Target, Immunity protein 30 domain-containing protein: MIMDDRDVELWGRLKCAFRDYVVQRIDFVKNPSAISLIQKAFGVPEDRALAIELVSLYPNEDRIVFFRQLISMASYVNGFAEECRDLILDLPRDWVMGNIEFEIEKMLIDGGYEEYRCLLELCYKLDKNLMTTLARRALDSSDEDIKEAGEDFLYR

Starting antibody Fv, with each chain numbered sequentially: VH: EVQLVESGGGLVQPDGSLRLSCAVSGYTISSSYFQNWIRQAPGKGLEWVASVLSESMIFYNPSVKGRITISRDDSKNTFYLQMNSLRAEDTAVYYCARSGNYDDENVIDVWGQGTLVTVSS VL: DIQLTQSPSSLSASVGDRVTITCRASQSINFQNDNFLNWYQQKPGKAPKLLIYAASSLHSGVPSRFSGSGSGTDFTLTISSLQPEDFATYYCQQNIKSPWTFGQGTKVEIK

Predicted structure:
């Protein structure tokens, strides 16, 4: 199939925009303030896709500065939840295991069934003992939906 | 209690070298905080010098780049400022400081007491 | 680089006075309705101490007589009723863009 001159021109403009984006994001993350800006961008729905992508530009051990934002995204149903869980699983394991229980408790203070089930999904992938502990705790809840989530994960 | 304690200041000749140390207690420097050096020339304002988050995340004020190196030793919970080719304008009180937090703003929230570096001929 | 200019450079005031210090940035330091402007207090022979972050958020343990306001390029630190322990030099600082920079300082003196 022969591409016409308009198709070639549109492709050229797309390539220029892509190169500009790559240069700009590299320059952006070189700024020490970029971490704070990315953290705030997670709070803005229209910026979340970009924020998540920029996390991946950091060396793996440095991504821990975004842990709270990643946990928050992983704790409810949204289009980025699974990607954020994968990013959490890529973090240094010992660090995650030392910090995750505190963050789970924060999410559960104001959370309900949705948060509980989403955190069970994360723990299922992260650590079987942690998942079992959280699931057994769910069985003591007065919320029947939370109890059901605990039962579902204990029999997986 | 979080504490940062500077040491290593003193008198040094022009073109000389000096290493400052900041001993940290109350938190682990390999966590999510930046470790910083800020300096203040006598009777003058504050100037950010350098910051380190990790081996791959080190930042310098352009005014000192090439002569000054920030580093850290996680096993000692201590970070350093190596200063080379010192000039009269490097005379200042050097503060070590912590900035950033896990959740928010890269804000300097704890400072050491400072150590004086004097560069004189 | 982002320059921060404070006004006035110094002032004399009495205990109980309302004191206002301004800080102007050479370019906007706003991002997503947050302002990356912090205020520090420094007493002679001492290290600086954080007062206000994000333009208007009071740091833990700082008395409520301190307040910050402003947006974009123009910011204000206010001490509603000056106390004896408030005589010090005050610095604004931006942390949106490297190099992080401080204002030149405002010295608040007795009388």
């Amino acid at each position: 199939m022969i591409m016409d001159d308009r198709d070639v021109e549109l492709w050229g403009r797309l390539k220029c925009a892509f190169r500009d984006y790559v240069v700009q994001r590299i320059d952006f993350v070189k700024n020490p303030s970029a971490i704070s800006l990315i953290q705030k961008a997670f709070g803005v729905p229209e910026d979340r896709a970009l924020a998540i992508e920029l996390v991946s530009l950091y060396p793996n051990e440095d991504r821990i500065v975004f842990f709270r934002q990643l946990i928050s995204m992983a704790s409810y149903v949204n289009g980025f939840a699974e990607e954020c869980r994968d990013l959490i699983l890529d973090l240094p394991r010992d660090w995650v295991m030392g910090n995750i229980e505190f963050e789970i408790e924060k999410m559960l203070i104001d959370g309900g069934y949705e948060e509980y089930r989403c955190l069970l999904e994360l723990c299922y992938k992260l650590d079987k003992n942690l998942m079992t502990t959280l699931a057994r705790r769910a069985l003591d809840s007065s919320d029947e939906d939370i109890k059901e989530a605990g039962e579902d994960f204990l029999y997986r | 209690e979080v504490q940062l304690v500077e040491s290593g200041g003193g008198l040094v000749q022009p073109d000389g070298s000096l290493r400052l140390s900041c001993a940290v207690s109350g938190y682990t420097i390999s966590s999510s905080y930046f470790q910083n050096w800020i300096r203040q020339a006598p009777g003058k304002g504050l100037e950010w010098v350098a910051s380190v988050l990790s081996e791959s995340m080190i930042f310098y004020n352009p005014s000192v780049k090439g002569r000054i190196t920030i580093s850290r030793d996680d096993s000692k919970n201590t970070f350093y400022l190596q200063m080379n080719s010192l000039r009269a304008e490097d005379t200042a009180v050097y503060y070590c400081a912590r900035s950033g937090n896990y959740d928010d703003e890269n804000v300097i929230d704890v400072w050491g007491q400072g150590t004086l570096v004097t560069v004189s001929s | 680089d982002i320059q921060l200019t404070q006004s006035p450079s110094s002032l004399s005031a009495s205990v109980g006075d309302r004191v206002t210090i301004t800080c102007r940035a050479s370019q906007s330091i706003n991002f997503q309705n947050d302002n990356f402007l912090n205020w520090y207090q420094q007493k002679p022979g001492k290290a600086p101490k954080l007062l206000i972050y994000a333009a208007s958020s009071l740091h833990s343990g700082v008395p409520s007589r301190f307040s910050g306001s402003g947006s974009g390029t123009d910011f204000t630190l206010t001490i509603s009723s000056l106390q004896p322990e408030d005589f010090a030099t005050y610095y604004c600082q931006q942390n949106i863009k490297s190099p992080w920079t401080f204002g030149q300082g405002t010295k608040v003196e007795i009388k």

All structures and binding effects described here are computed, not measured.

## Trial 1

Problem: Assess whether heavy F59H + Y102K + D103S is likely to gain or lose affinity relative to the starting design.

Solution: It is likely to lose a great deal, so the start remains the working design. Heavy Phe59 rests against target Pro32. Heavy Tyr102 lies against target Arg68 and Trp95 and makes a backbone hydrogen bond to target Gln39, while heavy Asp103 forms a salt bridge with that same arginine. The variant cannot be placed reliably. Adding a positive charge and removing a negative one beside an arginine may hurt, but no single edit can be blamed.

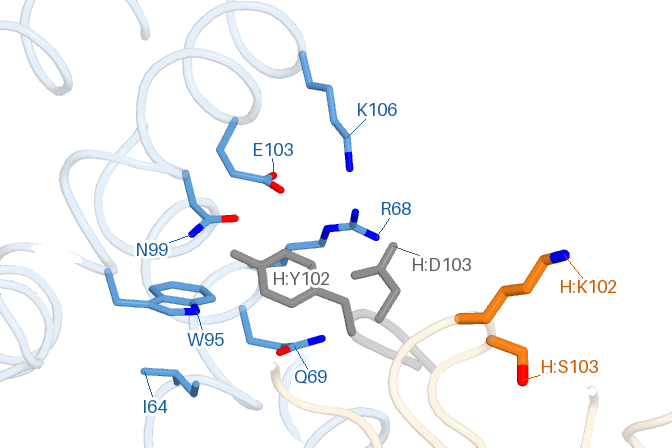
Heavy Y102K + D103S laid onto the earlier design's pose near target Arg68 and Trp95, with old side chains gray, new ones orange and target residues blue. Dashes in these pictures mark polar contacts in a single prediction; some don't hold up in repeat predictions, and the text doesn't count them.

## Trial 2

Problem: Would you keep the heavy F59L variant or drop it?

Solution: Drop it; predicted binding suffers badly. Heavy Phe59 is one of three aromatic residues around target Pro32, along with heavy Phe34 and light Trp100. With leucine, no dependable binding arrangement emerges. Flat rings stack well against proline, which suggests that hydrophobicity alone is not enough here.

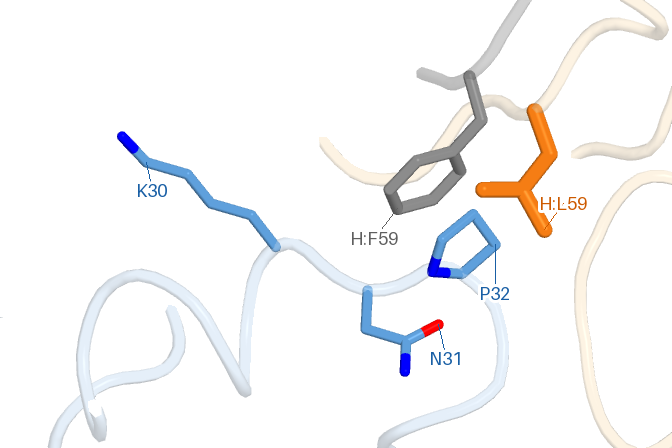
Heavy F59L beside target Lys30, Asn31 and Pro32.

## Trial 3

Problem: Comment on whether light S98T favours or disfavours binding.

Solution: It is predicted to disfavour binding strongly. Light Ser98 sits against target Pro32 and makes a backbone hydrogen bond to target Asn31. Threonine keeps the hydroxyl but adds a methyl branch near the backbone. That may crowd a close fit, although the variant's placement is too uncertain to show it.

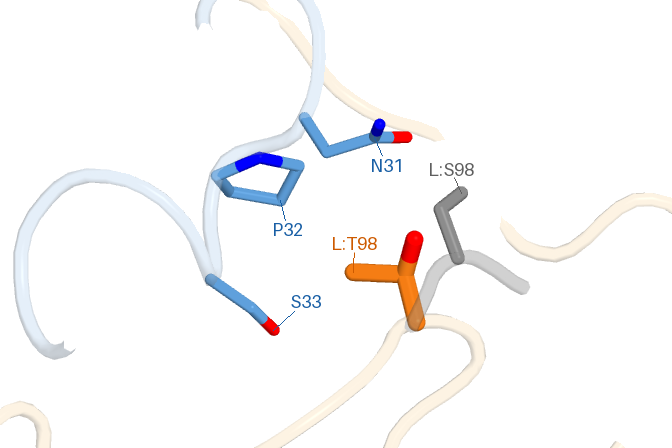
Light S98T beside target Asn31, Pro32 and Ser33.

## Trial 4

Problem: Is heavy D103T + light F36L + light I96G worth pursuing for binding?

Solution: No, it is expected to bind far worse. Heavy Asp103 pairs with target Arg68, light Phe36 covers target Ser36, Leu37 and Lys40, and light Ile96 makes a backbone hydrogen bond to target Ser33. The edits remove a charge and a ring, and glycine may loosen its loop. The resulting complex is poorly defined, and the three effects cannot be separated.

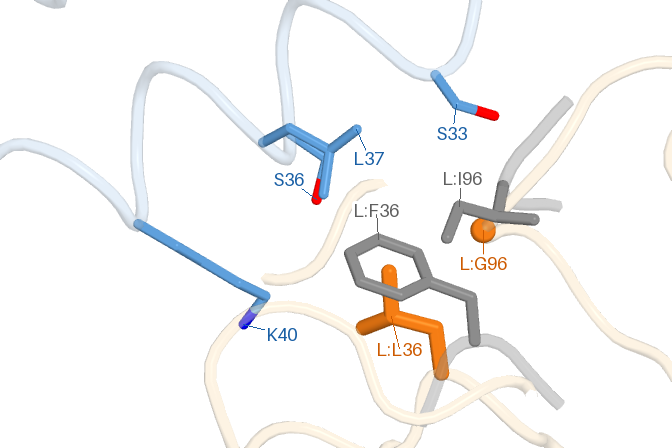
Light F36L + I96G with target Ser33, Ser36, Leu37 and Lys40.

## Trial 5

Problem: Assess whether heavy F34H is likely to gain or lose affinity.

Solution: It is likely to lose affinity. Heavy Phe34 contacts target Pro32 and Ile35, whereas histidine retains only the proline. The smaller, more polar ring probably suits this hydrophobic patch less well. A new contact between heavy Phe59 and target Asn31 does not make up the difference.

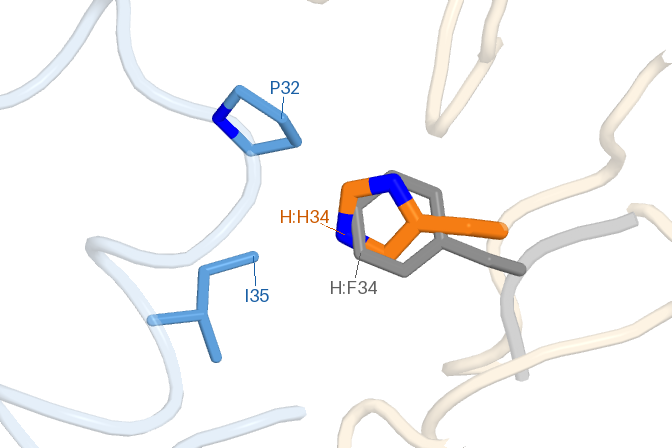
Heavy F34H beside target Pro32 and Ile35.

## Trial 6

Problem: Would you keep the light F36I variant or drop it?

Solution: Drop it; modelled binding suffers. Light Phe36 spans Ser36, Leu37 and Lys40 on a target helix. The variant's contacts cannot be assigned with confidence, but a compact, branched isoleucine may cover this surface less well than a broad ring.

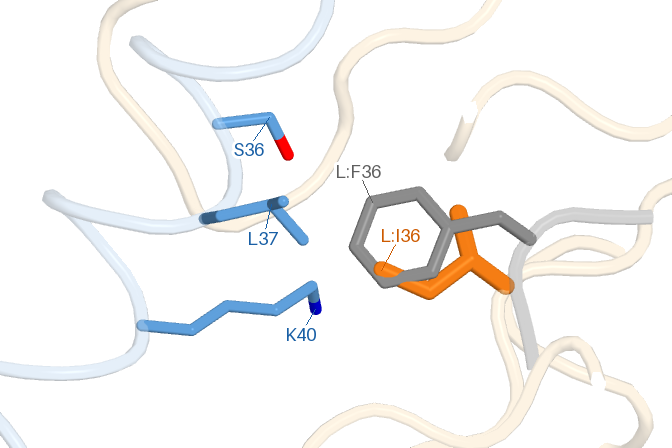
Light F36I beside target Ser36, Leu37 and Lys40.

## Trial 7

Problem: Comment on whether heavy L53I + Y102F + D104G favours or disfavours binding.

Solution: It is predicted to do neither, so the working design stays. Heavy Leu53 presses against target Val65, which isoleucine only grazes. Heavy Phe102 still meets target Arg68 and Trp95, suggesting that the tyrosine hydroxyl is dispensable, while its backbone hydrogen bond moves from target Gln39 to Gln69. Heavy Asp104 has no lasting contact, but its glycine replacement and heavy Asn101 both gain backbone hydrogen bonds to target Gln39. Gains and losses may cancel.

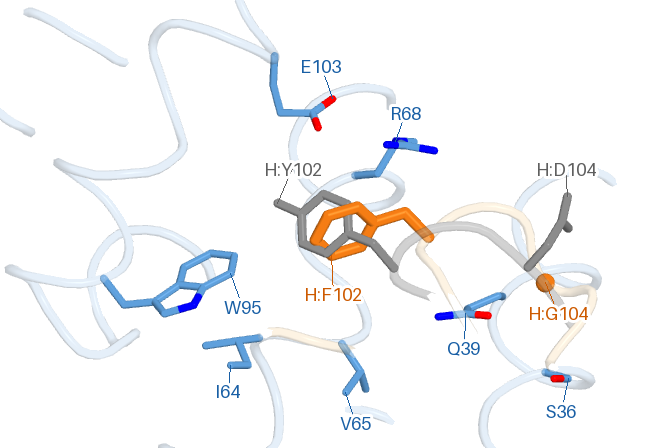
Heavy Y102F + D104G with target residues including Gln39, Arg68 and Trp95.

## Trial 8

Problem: Is heavy S56N worth pursuing for binding?

Solution: Not for binding, which is computed to be about the same, and the edit is left out. Heavy Ser56 hydrogen-bonds to target Asp62, whereas asparagine merely brushes target Pro59 and Glu61. Heavy Tyr102 and Asp103 lose their packing against target Arg68, but heavy Asn101 picks up target Ile35, Gln39 and Val65, perhaps in compensation.

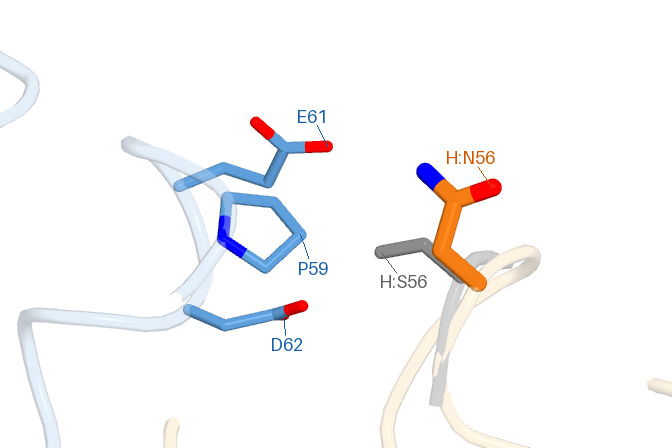
Heavy S56N beside target Pro59, Glu61 and Asp62.

## Trial 9

Problem: Assess whether heavy Y102R + heavy D103E + light F36D is likely to gain or lose affinity.

Solution: A large loss is likely. Two packing rings give way to charges: arginine replaces heavy Tyr102 beside the positive target Arg68, and aspartate replaces light Phe36 beside the hydrophobic target Leu37. Heavy D103E keeps the charge of the salt bridge but lengthens the side chain. Repulsion and buried charge are plausible causes, though no reliable complex is available to tell them apart.

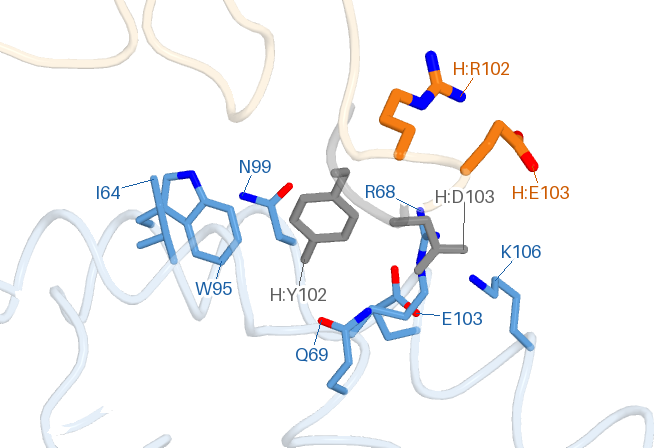
Heavy Y102R + D103E with target residues including Arg68 and Trp95.

## Trial 10

Problem: Would you keep the light F31I variant or drop it?

Solution: Drop it; predicted binding falls sharply. Light Phe31 lies against target Leu37, and with isoleucine the antibody has no well-defined position on the target. Both side chains are hydrophobic, so the ring's reach or shape probably matters.

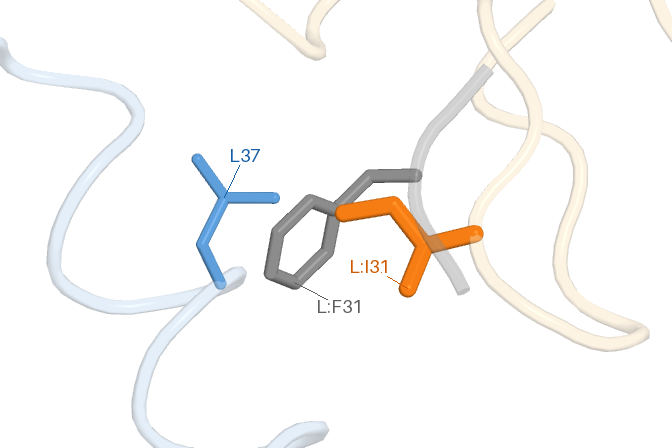
Light F31I beside target Leu37.

## Trial 11

Problem: Comment on whether heavy S32L + heavy N106P + light Q32N favours or disfavours binding.

Solution: It is predicted to favour binding strongly, and all three edits enter the working design. Heavy Ser32 only skims target Val65, whereas leucine makes a hydrophobic contact with target Ile64. Heavy Asn106 hardly reaches target Pro32 and Ser36, whereas proline settles against that serine and may stiffen the loop. Light Asn32 keeps the glutamine's contact with target Val44 but loses its hydrogen bond to target Asp47.

Elsewhere, heavy Ser31 and Asn101 gain hydrogen bonds to target Asp62 and Gln39 respectively, and heavy Phe59 reaches target Asn31. Heavy Asp103 loses its packing against target Arg68, and light Ile96 its backbone bond to target Ser33. Better packing may explain the gain, but the credit belongs to the set.

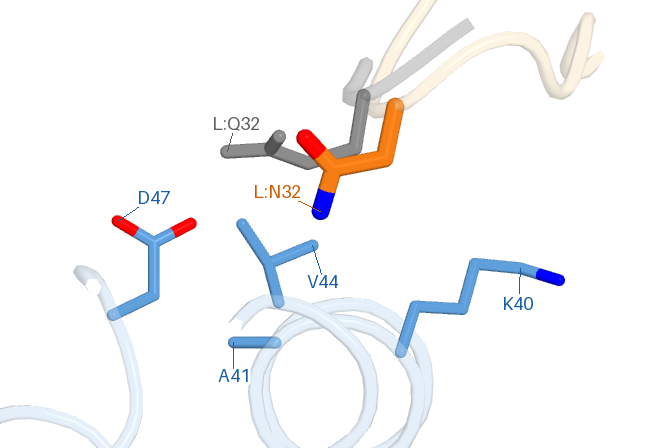
Light Q32N with target Lys40, Ala41, Val44 and Asp47.

## Trial 12

Problem: Is light F31P worth pursuing for binding?

Solution: No, it is expected to bind worse than the new working design. Light Phe31 now contacts target Leu37 and Lys40, while proline makes only glancing contact with the leucine. Light Asn32 also loses target Val44, and heavy Phe59's packing and light Ser98's backbone bond with target Asn31 both disappear. Proline probably covers too little surface and may reshape the loop.

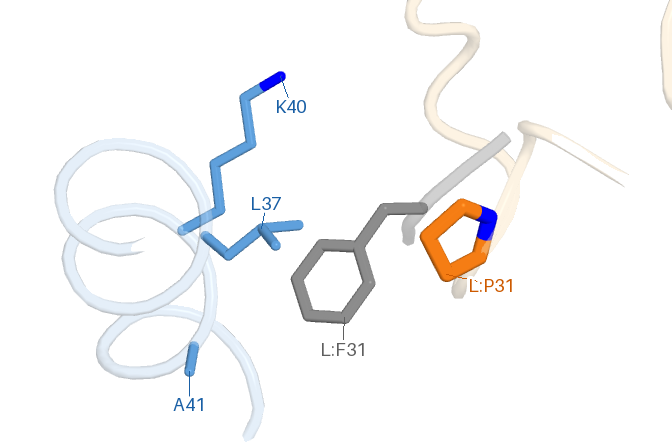
Light F31P beside target Leu37, Lys40 and Ala41.

## Trial 13

Problem: Assess whether light I29V is likely to gain or lose affinity.

Solution: It is likely to gain affinity, and the edit joins the working design. Neither isoleucine nor valine touches the target consistently, so direct contacts do not explain the result. Light Phe36 regains a contact with target Ser36, hinting that the smaller side chain lets the loop settle differently.

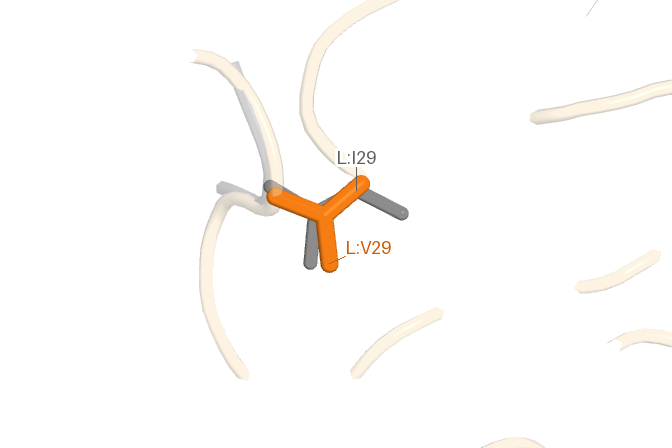
Light I29V, with no target residue close enough to be drawn.

## Trial 14

Problem: Would you keep heavy F34I + light F36Q + light S98H or drop it?

Solution: Drop it; computed binding suffers greatly. The edits remove the heavy Phe34 ring from target Pro32 and Ile35, and the light Phe36 ring from target Ser36, Leu37 and Lys40. They also add bulk where light Ser98 meets target Asn31 and Pro32. No trustworthy placement results. Other substitutions at each position are unfavourable on their own, so all three edits may contribute.

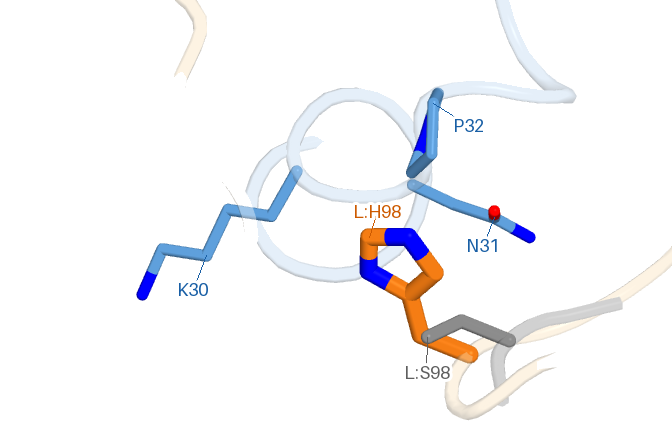
Light S98H beside target Lys30, Asn31 and Pro32.

## What the target wants

The best design carries heavy S32L + heavy N106P + light Q32N + light I29V and is predicted to bind far better than the start, with a confidently modelled interface.

Its sequence is: VH: EVQLVESGGGLVQPDGSLRLSCAVSGYTISSLYFQNWIRQAPGKGLEWVASVLSESMIFYNPSVKGRITISRDDSKNTFYLQMNSLRAEDTAVYYCARSGNYDDEPVIDVWGQGTLVTVSS VL: DIQLTQSPSSLSASVGDRVTITCRASQSVNFNNDNFLNWYQQKPGKAPKLLIYAASSLHSGVPSRFSGSGSGTDFTLTISSLQPEDFATYYCQQNIKSPWTFGQGTKVEIK

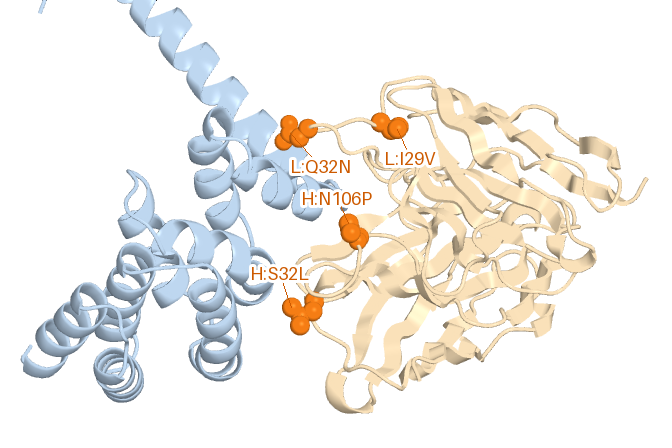
The whole final complex, with the target pale blue, the binder pale orange and side chains that differ from the start as orange spheres.

The predictions favour aromatic rings at three patches. Heavy Phe34, heavy Phe59 and light Trp100 surround target Pro32, with the small light Ser98 alongside. Light Phe31 and Phe36 cover target Leu37 and Lys40. Heavy Tyr102 lies against target Arg68 and Trp95, where phenylalanine also appears acceptable.

Polar contacts complete the modelled interface. Heavy Asp103 and light Asp34 form salt bridges with target Arg68 and Lys40 respectively, and heavy Ser31 and Ser54 hydrogen-bond to target Asp62.

The predicted gains come from positions around this core: heavy Leu32, heavy Pro106 and light Asn32 together, and light Val29 away from direct contact. The predictions argue against trading the contact rings for aliphatic, polar or charged side chains, and against enlarging light Ser98.